Scientist: The target is a transcriptional repressor from Ilumatobacter, possibly just one domain of it: MDANDESVTRLDVETVDGWTIGDAQAILRTHNCRATGPRVAVLTALLRHGGPIDAGELTTLAQAEAAGIHEATVYRTISVLSDRGIVTHVHAGHGPSLVRLGGDHGLVAVCRDCGGITSVPADTVGRFVSEARDAIGFTLEPGHFALEGVCGQCIQNGSEQPEDQGQL

The starting design is a 76-residue minibinder: SKMRRKQAEFAKKLIKAVRKFRNGIISKKEFKKLIKKLIKKFFEYLDSVDEDELSEEEENAIDDFLDYMGNTIDAA

Where do they meet?

Colleague: The target's site comprises Pro38, Arg39, Ala72, Thr73, Tyr75, Arg76, Ser79, Val80, Asp83 and Arg84 in helices, and Arg34, Thr36, Gly68, Ile69 and His70 in loops. The binder faces it with helices 2 and 3 and their connecting loop. All structures and binding effects here are computed by a model, not measured.

Scientist: In the binder, Phe43 rests against target Ala72 and Arg76, Leu46 also touches Arg76, and Asp74 hydrogen-bonds to target His70. What does p.Phe43Tyr/p.Leu46Met/p.Asp74Met do?

Colleague: It gives a large predicted loss against the start, with no reliable placement on the target. An awkward hydroxyl or a missing hydrogen bond might contribute, but the substitutions cannot be separated.

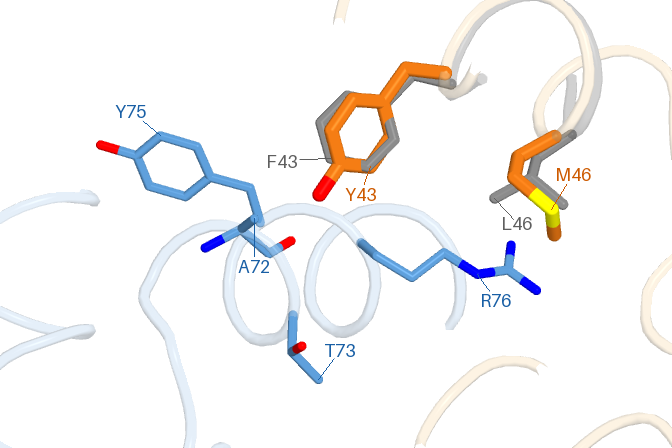
Substitutions p.Phe43Tyr/p.Leu46Met are overlaid on the earlier pose near target Ala72 and Arg76, with old side chains gray, new ones orange and target residues blue. Dashes in these pictures mark polar contacts in a single prediction; a bond that most other predictions lack is treated as absent in the text.

Scientist: And p.Asp52Asn/p.Glu56Asn/p.Asp67Glu? Binder Asp52 forms a salt bridge with target Arg84, Glu56 lies against target Arg34, and Asp67 hydrogen-bonds to target His70 and Thr73.

Colleague: That variant comes out far behind the start in the prediction, and its docking is uncertain. Removing negative charges beside arginines plausibly costs attraction.

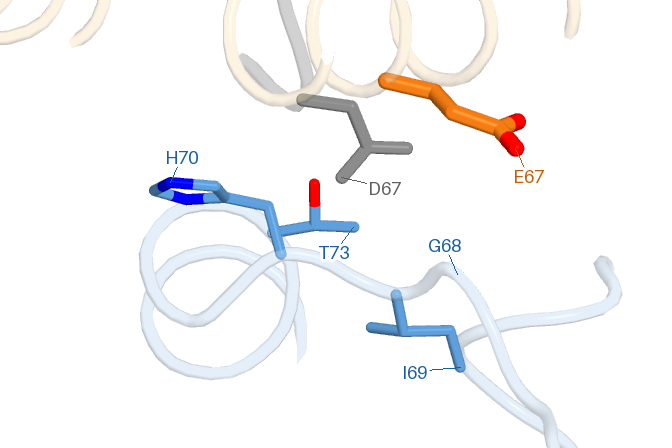
Substitution p.Asp67Glu is shown beside target His70 and Thr73.

Scientist: Binder Glu59 pairs with target Arg34 and Arg39. What about shortening it with p.Glu59Asp?

Colleague: That is a predicted gain, and the variant becomes the current lead. Asp59 keeps both salt bridges and adds another, plus a backbone hydrogen bond, with target Arg76. That arginine also gains contacts with binder Ile62 and Asp63 while leaving Leu46. The shorter acid seems to fit more snugly among the arginines.

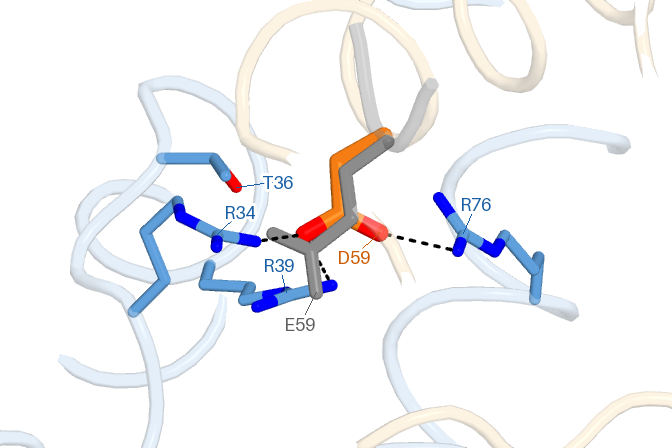
Substitution p.Glu59Asp appears among target Arg34, Arg39 and Arg76.

Scientist: Now binder Glu51 and Asp63 both pair with target Arg76, Asp63 also contacts target Thr73, and Leu54 makes a backbone hydrogen bond with target Arg34. How does p.Glu51Ser/p.Leu54Ala/p.Asp63Glu fare?

Colleague: The prediction puts it far behind the current lead, without a dependable complex. Glutamate preserves the charge at 63, but its extra length may fit poorly.

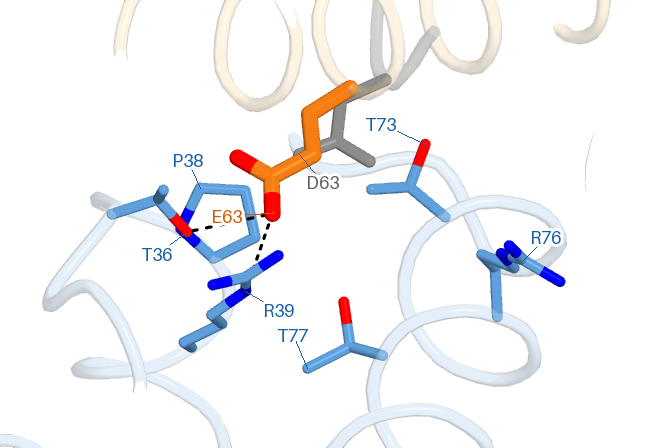
Substitution p.Asp63Glu is shown near target Pro38, Thr73 and Arg76.

Scientist: What if those same residues change through p.Glu51Leu/p.Leu54Asp/p.Asp63Glu?

Colleague: Again there is a large predicted loss and no clear placement. The shared Glu63 is a suspect, though both variants also replace Glu51 and Leu54.

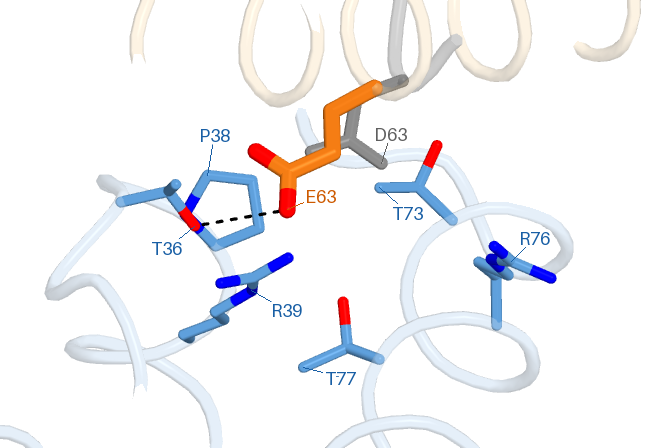
Target Thr36, Pro38, Arg39 and Thr73 are drawn around p.Asp63Glu.

Scientist: Take p.Glu51Lys/p.Asp67Ser, which changes that partner of target Arg76 and the acid bonded to target His70 and Thr73.

Colleague: It falls far behind in the prediction, with its position unresolved. Lysine could be repelled by the nearby arginines, although Ser67 may also contribute.

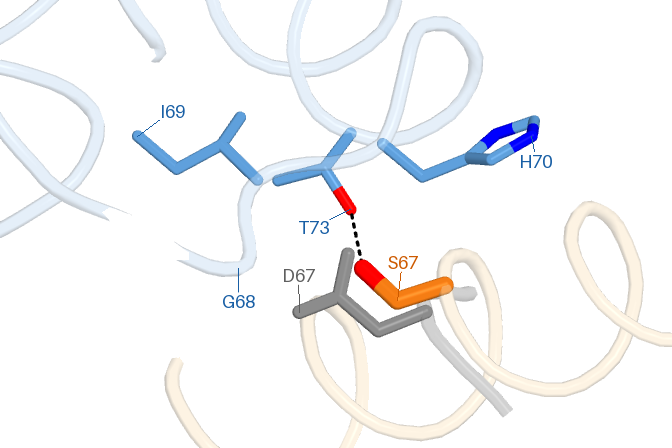
Substitution p.Asp67Ser appears with target Gly68, His70 and Thr73.

Scientist: Binder Leu66 nestles against target Ala72, Thr73 and Arg76. What happens with p.Leu66Asn?

Colleague: This substitution alone causes a large predicted loss, leaving no convincing arrangement. Leucine probably covers the alanine and the nonpolar parts of its neighbors, where a polar amide would shed water without finding good partners.

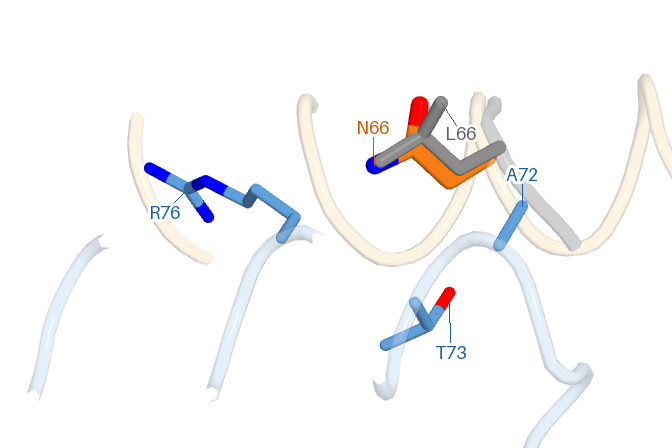
Substitution p.Leu66Asn is shown facing target Ala72, Thr73 and Arg76.

Scientist: How about p.Phe43Leu/p.Glu51Ile/p.Asp67Leu? Binder Phe43 and Glu51 contact target Arg76, while Asp67 bonds to target His70 and Thr73.

Colleague: It comes out ahead in the prediction and becomes the current lead. Leu43 still touches Arg76, Ile51 lies against target Val80, Asp83 and Arg84, and Leu67 meets target Gly68. Binder Asp47 gains a hydrogen bond to target Ser79, while Asp59 loses its backbone bond with Arg76 and Asp63 leaves Thr73. Nonpolar packing apparently outweighs the polar contacts given up, though no single substitution can take the credit.

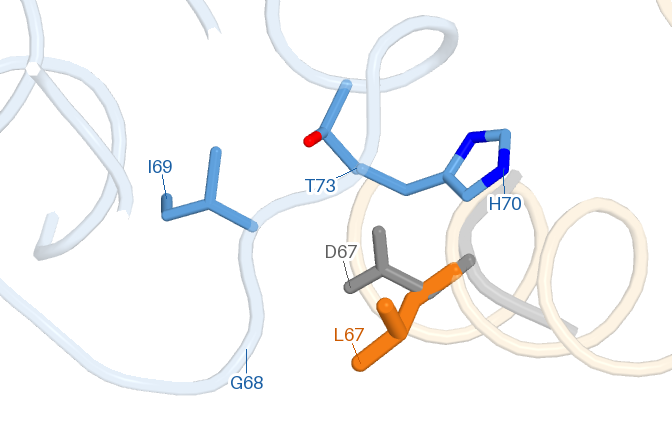
Substitution p.Asp67Leu is drawn beside target Gly68, Ile69 and His70.

Scientist: Given that bond from binder Asp47 to target Ser79, what does p.Asp47Glu do?

Colleague: The prediction is essentially level, so the current lead stays. Glu47 only grazes Ser79, and binder Asp63 loses contact with target Pro38. The hydrogen bond may therefore matter little.

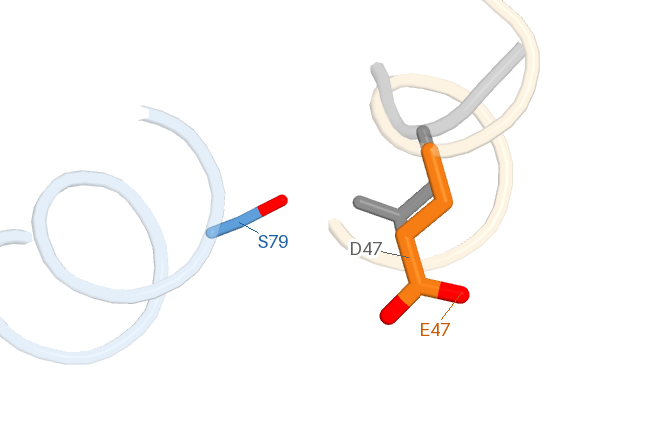
Substitution p.Asp47Glu is shown with target Ser79.

Scientist: Binder Leu46, Asp63 and Leu67 touch target Arg76, Pro38 and Gly68, respectively. And with p.Leu46Asp/p.Asp63Ser/p.Leu67Ser?

Colleague: A large predicted loss follows, with no trustworthy docking. Making both leucines polar likely removes useful packing, even though Asp46 offers a charge complementary to arginine.

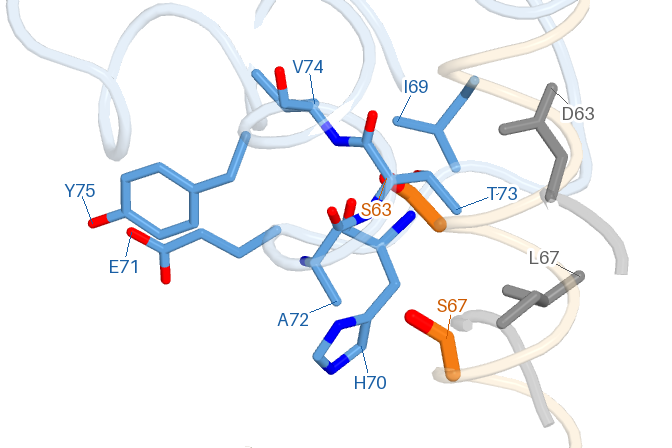
Substitutions p.Asp63Ser/p.Leu67Ser are overlaid on the earlier pose near target His70, Ala72 and Thr73.

Scientist: Consider p.Asp47Thr/p.Asp59Gly/p.Asp74Ser. These aspartates respectively bond to target Ser79, pair with target Arg34 and Arg39, and brush target His70.

Colleague: That variant lands far behind in the prediction and cannot be placed reliably. Glycine removes the charge at 59 and may loosen helix 3, though its effect is not isolated.

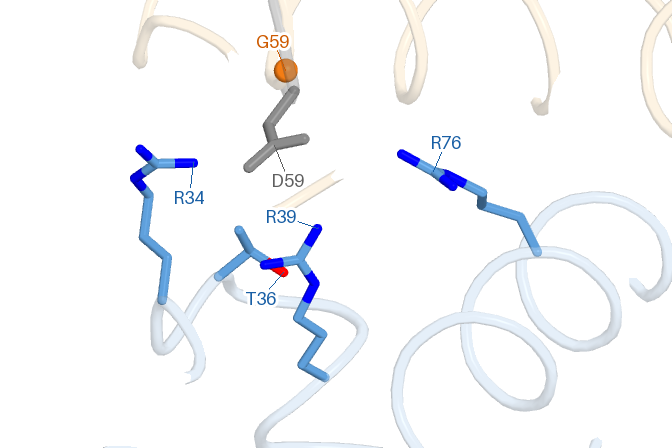
Substitution p.Asp59Gly is laid onto the earlier pose beside target Arg34 and Arg39.

Scientist: What about p.Asp47Ala/p.Asp59Glu, at the same contacts with target Ser79, Arg34 and Arg39?

Colleague: It is a predicted loss, though a less severe one. Ala47 has no lasting contact, binder Ile51 leaves target Asp83, and Glu59 retains both salt bridges. This fits the earlier preference for aspartate at 59, but Ala47 may share the blame.

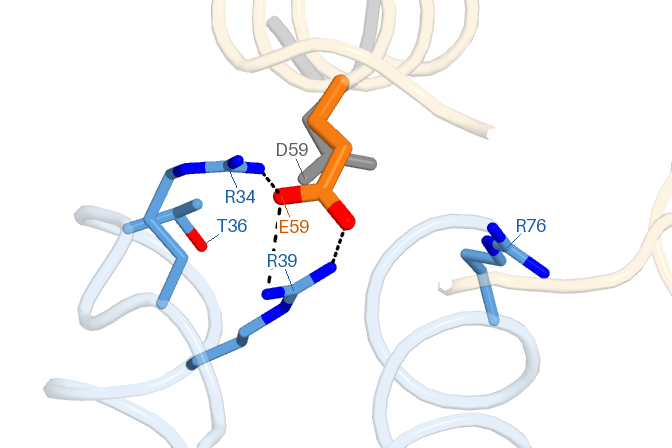
Substitution p.Asp59Glu appears among target Arg34, Arg39 and Arg76.

Scientist: Binder Leu43 leans on target Arg76, and Asp74 lightly touches target His70. How does p.Leu43Phe/p.Asp74Tyr compare?

Colleague: The predicted loss is large, and the binding arrangement is unclear. Both side chains grow, so crowding is possible. Earlier designs dock with Phe43, however, which points toward Tyr74 or the changed surroundings.

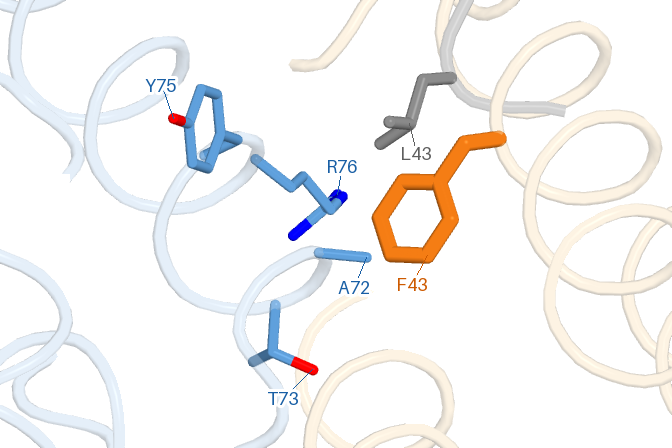
Substitution p.Leu43Phe is shown near target Ala72, Tyr75 and Arg76.

Scientist: Neither Asp50, in the binder's loop, nor Ile73, in its helix 3, touches the target consistently. What comes of p.Asp50Pro/p.Ile73Met?

Colleague: A predicted gain makes this the current lead. Met73 just reaches target His70, and binder Asp74 regains its hydrogen bond to that histidine. Pro50 has no stable contact. It might stiffen the loop, but the contacts explain this result only partly.

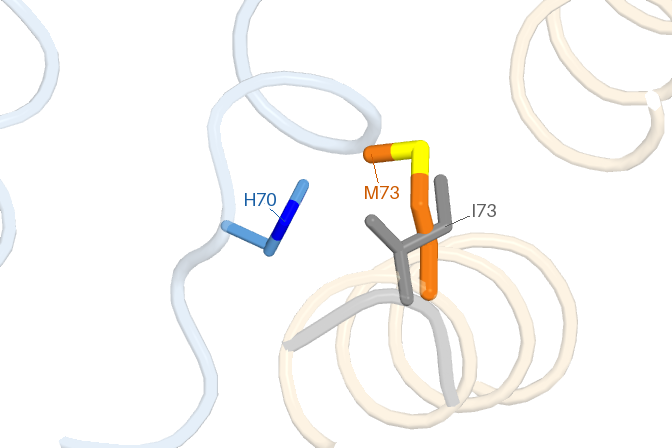
Substitution p.Ile73Met is drawn with target His70.

Scientist: And p.Asp59Lys, at the salt bridges to target Arg34 and Arg39?

Colleague: It comes out far behind in the prediction, lacking any settled placement. A positive side chain there probably turns attraction into repulsion.

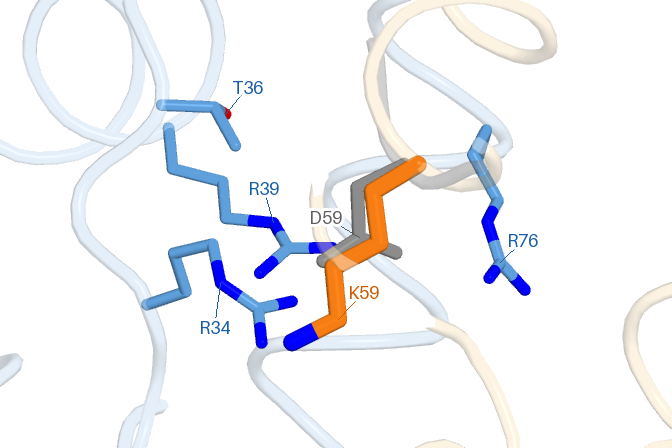
Substitution p.Asp59Lys is overlaid on the earlier pose among target Arg34, Arg39 and Arg76.

Scientist: Binder Arg19, in helix 1, has no persistent target contact, while Leu43 touches target Arg76. What does p.Arg19Gln/p.Leu43Tyr give?

Colleague: It gives a large predicted loss and no credible complex. Both variants carrying Tyr43 fare badly, suggesting that its hydroxyl-bearing ring fits poorly, though neither tests it alone.

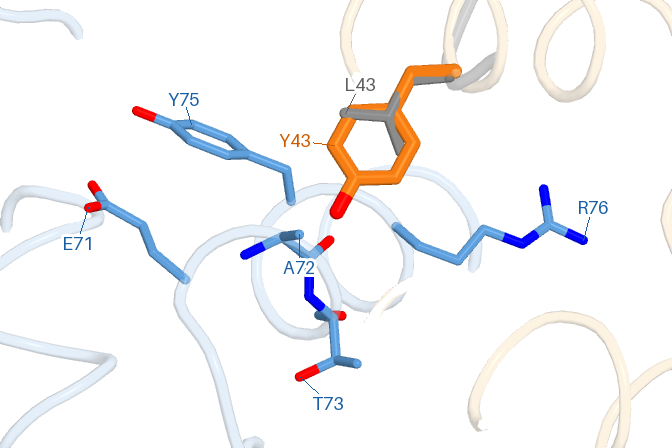
Substitution p.Leu43Tyr is laid onto the earlier pose near target Ala72, Tyr75 and Arg76.

Scientist: Binder Ile39 sits against target Ala72, and Leu67 against target Gly68. How about p.Ile39Pro/p.Leu67Tyr?

Colleague: In the prediction it ends up far behind, with no well-defined docking. Proline may disrupt helix 2, and tyrosine may be too bulky beside the target's loop.

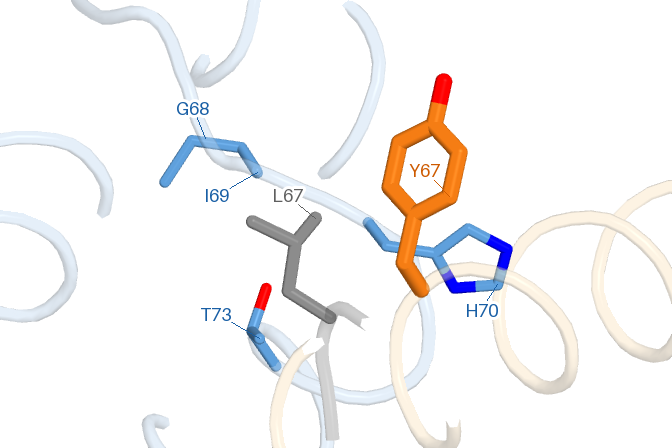
Substitution p.Leu67Tyr is overlaid on the earlier pose beside target Gly68 and His70.

Scientist: Which design is best overall?

Colleague: The current lead, carrying p.Phe43Leu/p.Asp50Pro/p.Glu51Ile/p.Glu59Asp/p.Asp67Leu/p.Ile73Met. It shows a large predicted gain over the start and a confidently modelled interface. Its sequence is: SKMRRKQAEFAKKLIKAVRKFRNGIISKKEFKKLIKKLIKKFLEYLDSVPIDELSEEEDNAIDDFLLYMGNTMDAA

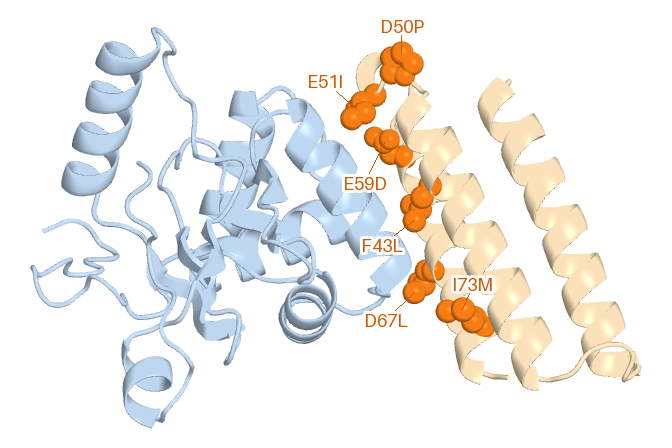
The whole final complex shows the target in pale blue and the binder in pale orange, with side chains that differ from the start as orange spheres.

Scientist: So what does this target want from a binder?

Colleague: The predictions favor well-placed acids alongside nonpolar packing. The clearest evidence, from single substitutions, supports a short acid at binder position 59, facing target Arg34 and Arg39, and leucine at 66, against target Ala72 and Arg76. Binder Leu43, Ile51 and Leu67 are favored as a group, as are Pro50 and Met73. Binder Ile39, Leu46 and Asp63 add packing, while Asp52 pairs with target Arg84 and Asp74 bonds to target His70.

The predictions argue against a positive charge at 59 or a polar amide at 66. With less certainty, because those substitutions come in combinations, they also disfavor tyrosine at 43, 67 or 74, glutamate at 63, proline within helix 2, and stripping away the acids at 52 and 56.